A serine flanked by an aspartate and a leucine marks this site, at the start of a helix in a carrier domain-containing protein from Alphaproteobacteria.

The target sequence is: MKNEILSLIADFLEVKPEELQDYKTLEDLDIDSLDFVEIMFEIEEKYDAPVLSHMQRCRDQLHTLGDVLSMTEELILQHRGAGPAPSHG

The binder is a nanobody, which starts as: QVQLQESGGGLVQAGGSLRLSCAASGNISSINDYGWYRQAPGKEREFVAAISYDGRTVYADSVKGRFTISRDNAKNTVYLQMNSLKPEDTAVYYCASGLFRYWGQGTQVTVSS

Modelled complex:
Amino acid sequence: MKNEILSLIADFLEVKPEELQDYKTLEDLDIDSLDFVEIMFEIEEKYDAPVLSHMQRCRDQLHTLGDVLSMTEELILQHRGAGPAPSHG
Amino acid sequence: QVQLQESGGGLVQAGGSLRLSCAASGNISSINDYGWYRQAPGKEREFVAAISYDGRTVYADSVKGRFTISRDNAKNTVYLQMNSLKPEDTAVYYCASGLFRYWGQGTQVTVSS
């Protein structure tokens, strides 16, 4: 799932997936708030899952692309009912 | 540090209009974009609209065609023109910047039927 999300982000930014390393910050990738929202909307549409609101609440946990990929995957799986964790994800 | 101050909220009848303002101050030279978010009682905060430094805009589907975001760079102020208001639009509206890092205190919008 993370590779699919990464490819979607790469397509949105019009870059090769190899240019999107997990350790890079959103600032390193020149992802502004509008880009972020549009990317999240595309992810929500593809996976039929609400992710943007959680990302807003958890801003302090979102520093790198890897953080975004991991949280996005977790939120999609929880929405599908694929074993939500009662105490953590 | 960046401070955001919303104003213009209030009580309005369904079908009416309201304009919100968000004045930005402080170390704003690093701020490239602004957004409006809203939170109704018992619901999650949701995205409404955003505008970039060059005037690019994005809207939530629920407000497209009814809401218009704009900015006045000379005044460091962002506006949300809300037309054709519905009771569902009732919420506290927040101005945000810096990829959700900076938030205003919110302004209440109440739409009565």

Every structure and every effect on binding here comes from computation, with nothing measured in the laboratory. Residues are numbered sequentially along each chain, not by an antibody scheme, and that serine is target S33. Each mutant is made from, and compared with, the template, meaning the best design so far.

Q: Binder S52, in CDR2, rests against target L34. What does S52→M do?

A: Predicted binding is sharply reduced, and the calculation finds no reliable placement for the nanobody. Methionine usually suits a leucine neighbor, so the likely problem is a lack of room for its longer side chain.

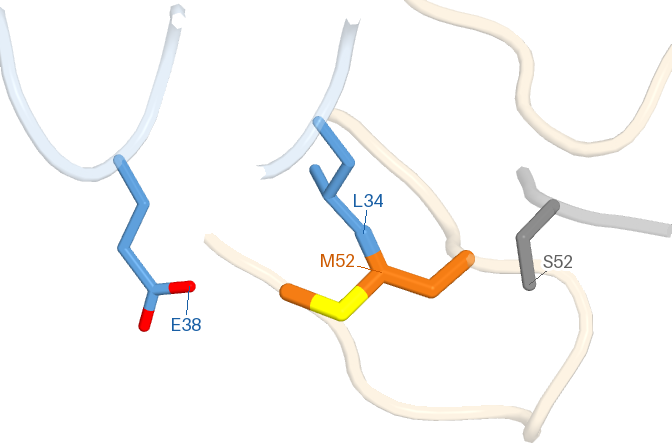
S52→M is shown with the old side chain in gray, the new one in orange, and target L34 and E38 in blue. Only one of the repeated predictions is pictured each time, with dashes for its possible hydrogen bonds; the description keeps to bonds found in a majority of the models.

Q: Binder R56, also in CDR2, forms salt bridges with target D32 and D35 and lies against L34. How does R56→M fare?

A: It ranks far lower, with no dependable pose. Methionine can mimic the greasy stem of arginine but lacks its charged tip, which suggests that pairing with the aspartates matters.

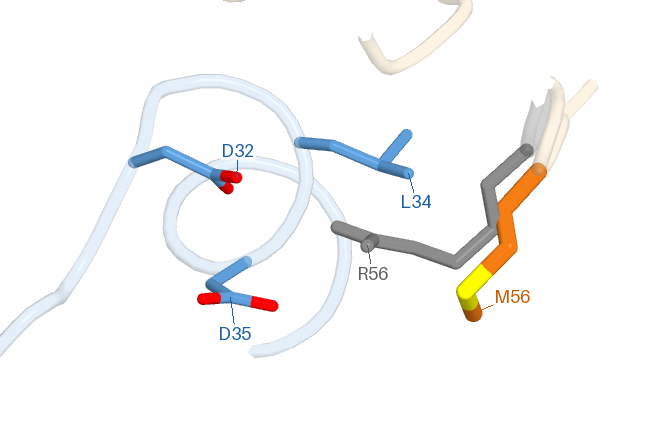
R56→M is shown with target D32, L34 and D35.

Q: Binder I51, in CDR2, only grazes target L34. What follows from I51→L?

A: The modelled interaction gets weaker. The leucine makes no lasting target contact, and its neighbors adjust: binder S52 hydrogen-bonds to target D32, while binder D33 trades packing against target L34 for D32 and loses its close charge opposition with D32. Moving the side chain's branch point may have reshaped the loop.

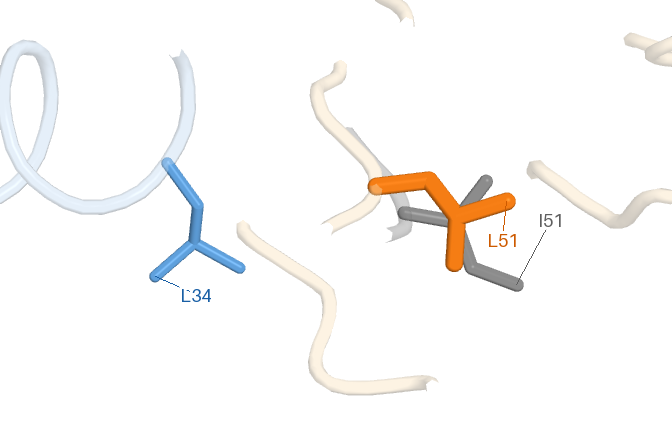
I51→L is shown beside target L34.

Q: Binder Y59, at the end of CDR2, has a glancing contact with target F41. What about Y59→I?

A: Predicted binding is essentially unchanged, and the template stays. The isoleucine has no consistent partner, and binder F47 loses contact with target L52. The tyrosine ring appears to contribute little.

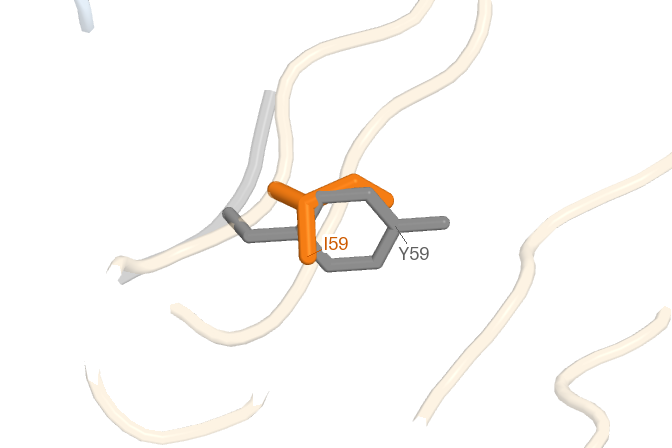
Y59→I is shown with no target residue near enough to draw.

Q: How does R56→L compare, with leucine replacing the binder arginine that meets target D32, L34 and D35?

A: The calculation strongly disfavors it and cannot settle on a pose. As with methionine, a hydrophobic partner for target L34 seems no replacement for the salt bridges.

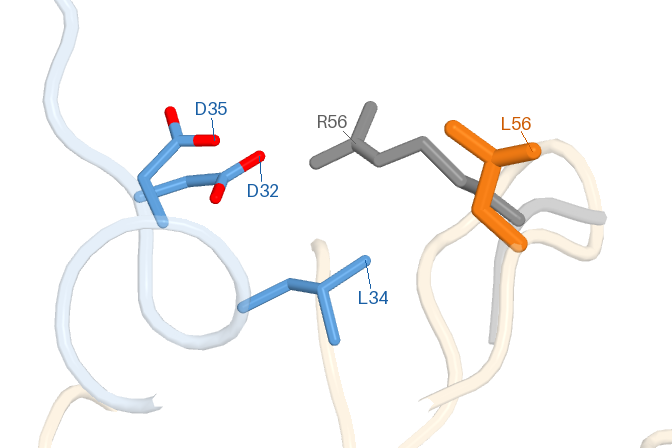
R56→L is shown with target D32, L34 and D35.

Q: Binder D33, in CDR1, hydrogen-bonds to the side chain and backbone of target S33, touches S33 and L34, and sits near the like charge of D32. What happens with D33→E?

A: Predicted binding is improved, and this mutant becomes the template. The glutamate still hydrogen-bonds to target S33 and packs against S33 and L34, but the close opposition with D32 is gone. Its extra carbon may let the acid reach the serine with less repulsion.

Other shifts could contribute. Binder R45 gains a hydrogen bond to target Q56, binder A60 meets target F41, and binder D61 approaches the like charge of target E45. Meanwhile, binder Y37 and A50 leave target Q56 and L34 respectively, and binder L99 loses its backbone hydrogen bond to target S33.

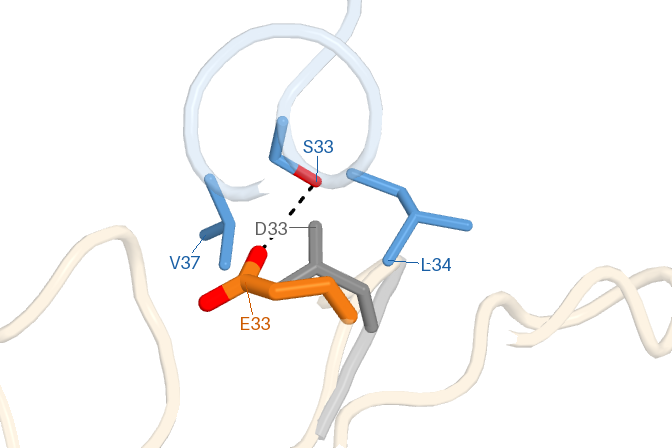
D33→E is shown with target S33, L34 and V37, the old binder overlaid on the new pose.

Q: In the template now carrying E33, binder S52 still touches target L34. What is the effect of S52→F?

A: The modelled interaction gets much weaker, and no trustworthy arrangement emerges. A rigid ring probably crowds the target helix where serine fits comfortably.

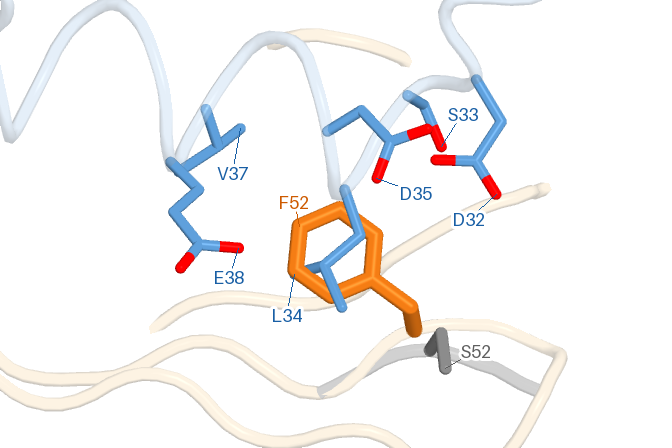
S52→F is overlaid on the template's pose, with target D32, S33, L34, D35, V37 and E38.

Q: Binder E33 hydrogen-bonds to target S33 and lies against S33 and L34. Where does E33→L rank?

A: Far lower, with its placement uncertain. A leucine side chain cannot make hydrogen bonds, so it would presumably leave the target serine short of a polar partner.

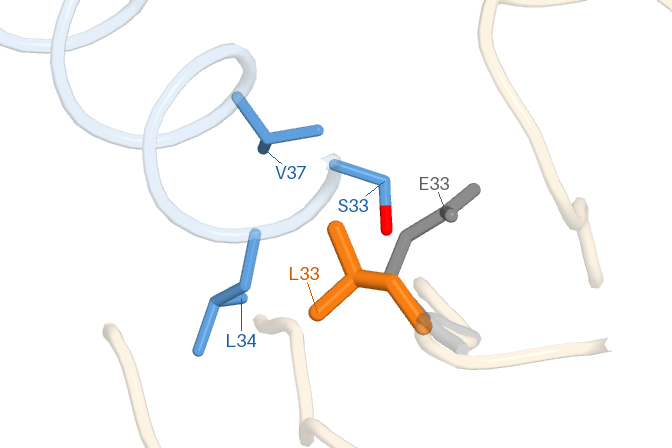
E33→L is overlaid on the template's pose, with target S33, L34 and V37.

Q: Binder V58, in CDR2, nestles against target L34 and E38. What does V58→R bring?

A: A large reduction in predicted binding, and no reliable model of the complex. Arginine could in principle pair with target E38, but a nearby opposite charge is no guarantee. The position may need the compact, nonpolar shape of valine.

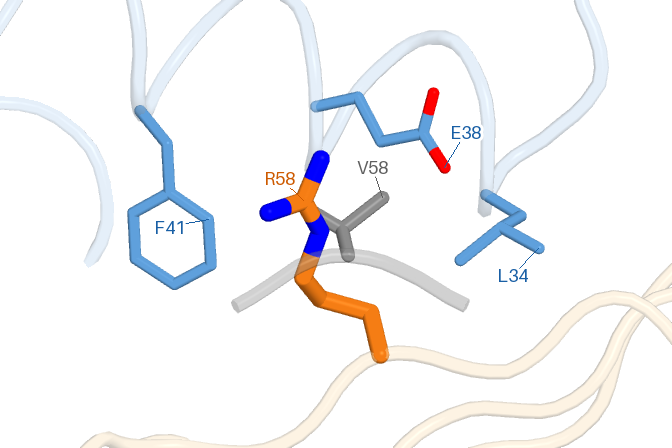
V58→R is shown with target L34, E38 and F41.

Q: Binder R101, in CDR3, sits near another positive charge, target R59. How does the calculation treat R101→L?

A: It ranks about the same and is not carried forward. The leucine packs against target R59, and the charge conflict disappears. Perhaps that repulsion costs little, as is common for flexible side chains in water.

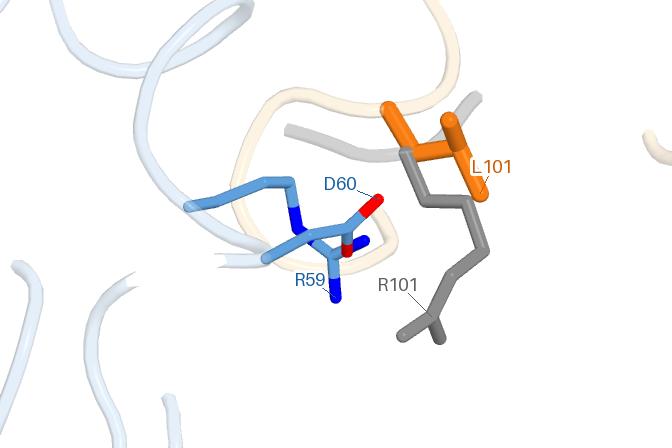
R101→L is shown with target R59 and D60.

Q: What if binder S52, in contact with target L34, takes the substitution S52→L?

A: The mutant is heavily disfavored, and its pose is unresolved. Methionine, phenylalanine and leucine are all larger and less polar than serine. Crowding is a plausible common cause, although loss of the hydroxyl cannot be excluded.

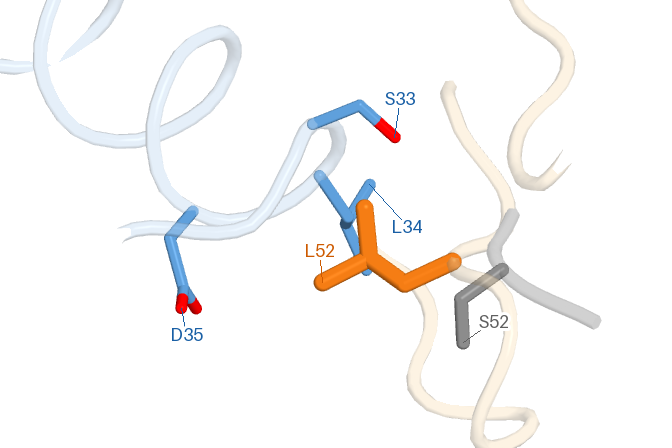
S52→L is overlaid on the template's pose, with target S33, L34 and D35.

Q: E33→R reverses the charge of the binder residue that hydrogen-bonds to target S33 and touches L34. What is the result?

A: Predicted binding is greatly reduced, leaving no dependable contacts to inspect. Arginine is bulkier and donates hydrogen bonds where glutamate accepts them, so it probably cannot engage the serine in the same way.

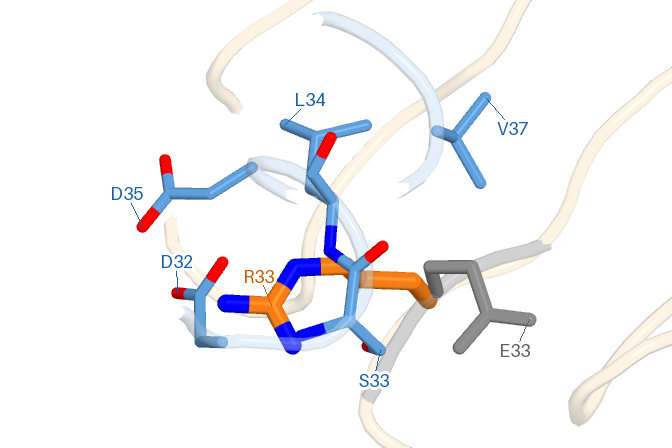
E33→R is overlaid on the template's pose, with target D32, S33, L34, D35 and V37.

Q: Binder R56 still pairs with target D32 and D35 alongside L34. How does a small polar side chain do, in R56→S?

A: It ranks far below the template, without a convincing pose. Serine is uncharged and likely too short to reach the aspartates or cover the leucine.

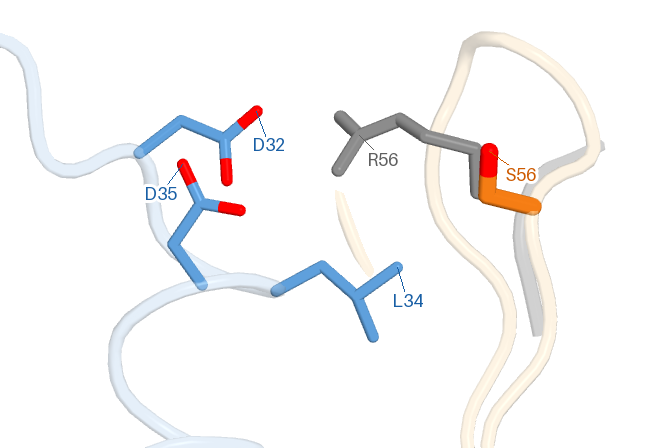
R56→S is overlaid on the template's pose, with target D32, L34 and D35.

Q: E33→Q turns the binder acid facing target S33 and L34 into an amide of similar size. What happens to the modelled interaction?

A: It gets much weaker, and the nanobody cannot be placed with confidence. Since the shape is nearly preserved, the carboxylate itself seems important. The template shows no salt bridge here, but the start of a helix, with its exposed backbone NH groups, often welcomes a negative charge.

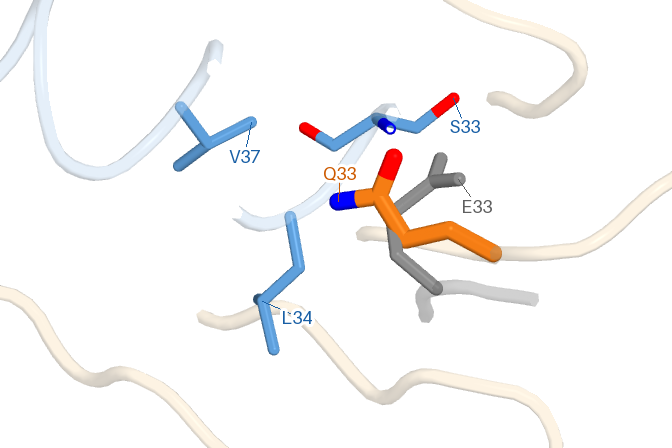
E33→Q is shown with target S33, L34 and V37.

Q: Binder L99, in CDR3, touches target S33 and F36 and has a backbone hydrogen bond to R59. What comes of L99→Y?

A: Predicted binding is reduced. The tyrosine keeps that hydrogen bond and lies against target D32, S33 and R59, but loses F36. The larger ring may not fit the space beside that phenylalanine.

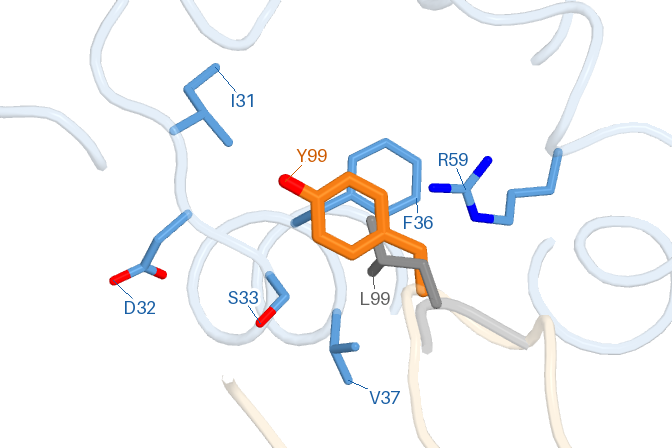
L99→Y is shown with target I31, D32, S33, F36, V37 and R59.

Q: R56→Y puts an aromatic ring and a hydroxyl where the binder arginine contacts target D32, L34 and D35. How does it rank?

A: Much lower, and no clear binding geometry is found. Hydrophobic, small polar and aromatic replacements all fare alike, which points to the positive charge that each lacks.

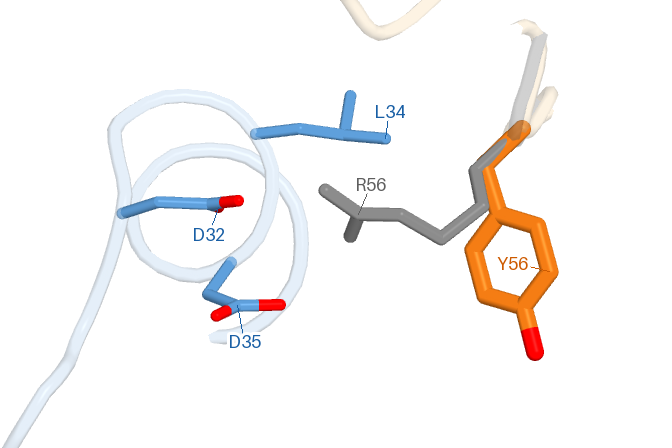
R56→Y is overlaid on the template's pose, with target D32, L34 and D35.

Q: Binder I51 makes only faint contact with target L34. What does I51→Y change?

A: The calculation disfavors it. The tyrosine still just brushes target L34, but binder F47 and A60 lose their contacts with target L52 and F41 respectively, and binder D61 is no longer close to target E45. The effect looks indirect, perhaps a change in how the nanobody sits.

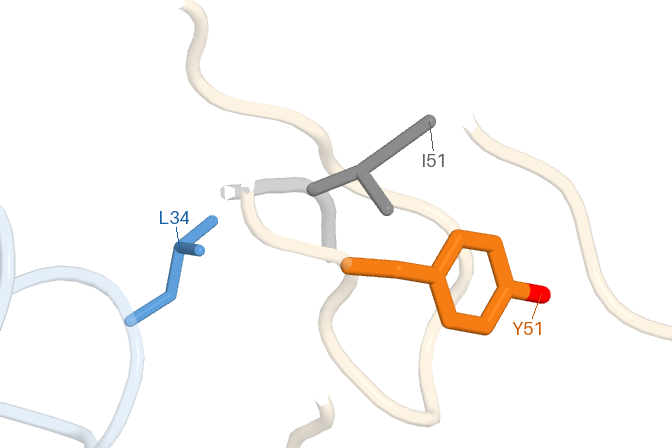
I51→Y is shown beside target L34.

Q: And I51→T, at the same binder position skimming target L34?

A: Predicted binding is about unchanged, so the template keeps isoleucine. The light touch on target L34 persists. Threonine, like isoleucine, branches at its beta carbon, whereas leucine and tyrosine do not, so that shape may be what supports the loop.

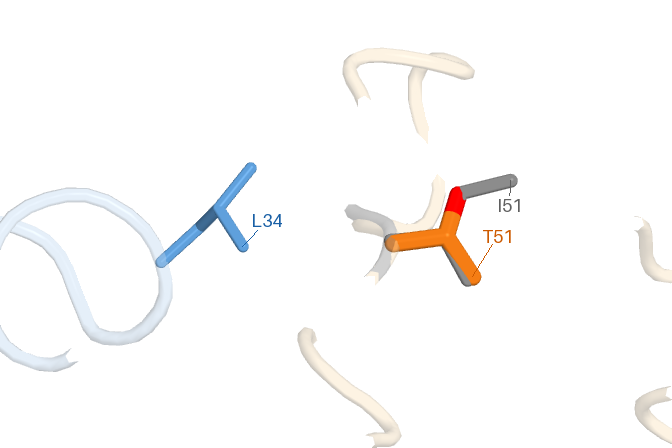
I51→T is shown beside target L34.

Q: Binder L99 sits against target S33 and F36, with a backbone hydrogen bond to R59. How does L99→E fare?

A: It ranks far higher and becomes the template. The glutamate keeps contact with target S33 and F36, and now packs against R59 and forms a salt bridge with it in place of the backbone bond. Its carbon stem seems to do the work of leucine while its tip adds a matching charge.

Elsewhere, binder E33, Y37 and F100 gain packing against target V37, L52 and M40 respectively. Binder R45 loses its hydrogen bond to target Q56, and binder D61 no longer lies near the like charge of target E45.

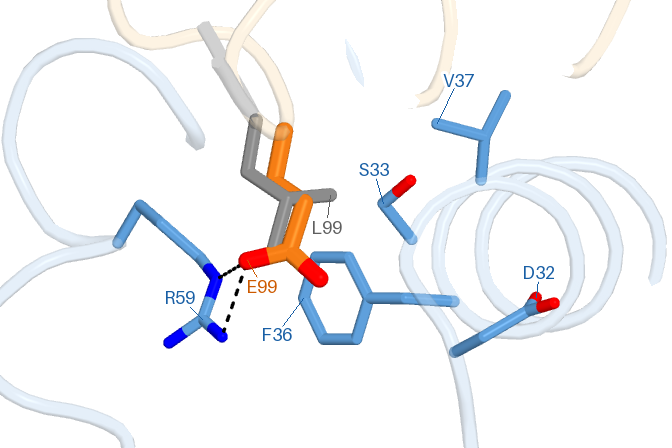
L99→E is shown with target D32, S33, F36, V37 and R59.

The best design overall carries D33→E/L99→E. It ranks far higher than the starting nanobody, and its interface is predicted with confidence.

Its sequence is: QVQLQESGGGLVQAGGSLRLSCAASGNISSINEYGWYRQAPGKEREFVAAISYDGRTVYADSVKGRFTISRDNAKNTVYLQMNSLKPEDTAVYYCASGEFRYWGQGTQVTVSS

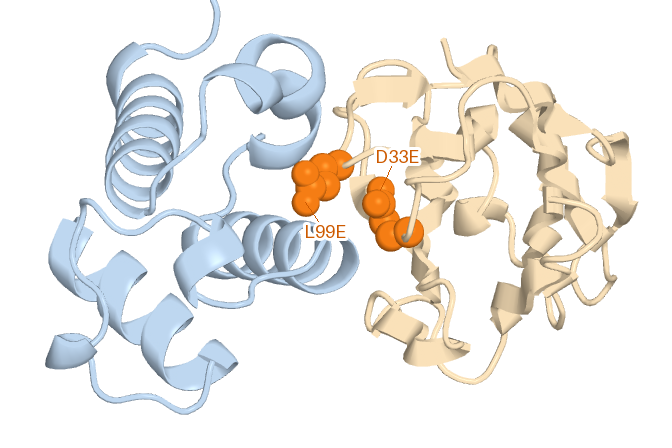
The whole final complex is shown with the target in pale blue, the binder in pale orange, and the D33→E/L99→E side chains as orange spheres.

The predictions favor a binder that surrounds the start of the target's S33 helix with well-placed charges. Binder position 33 needs an acid to engage target S33, with glutamate preferred to aspartate. Position 56 needs the arginine that pairs with target D32 and D35. Position 99 does best with glutamate, which reaches target R59 while staying against F36.

Around these charges, binder S52 and V58 provide compact contacts with target L34. Binder F47 covers target V37 and F41, and binder F100 meets target F36, V37, M40, L52 and M55, although no mutant tests either ring. Binder positions 59 and 101 each tolerate the one substitution tried, but R101 forms a salt bridge with target D60 in the final design and may be less dispensable there.

The calculation argues against bulky hydrophobic residues at binder position 52, arginine at 58, tyrosine at 99, and giving up the charge at 33 or 56. At position 51, despite its slight contact with the target, it favors keeping a beta-branched side chain.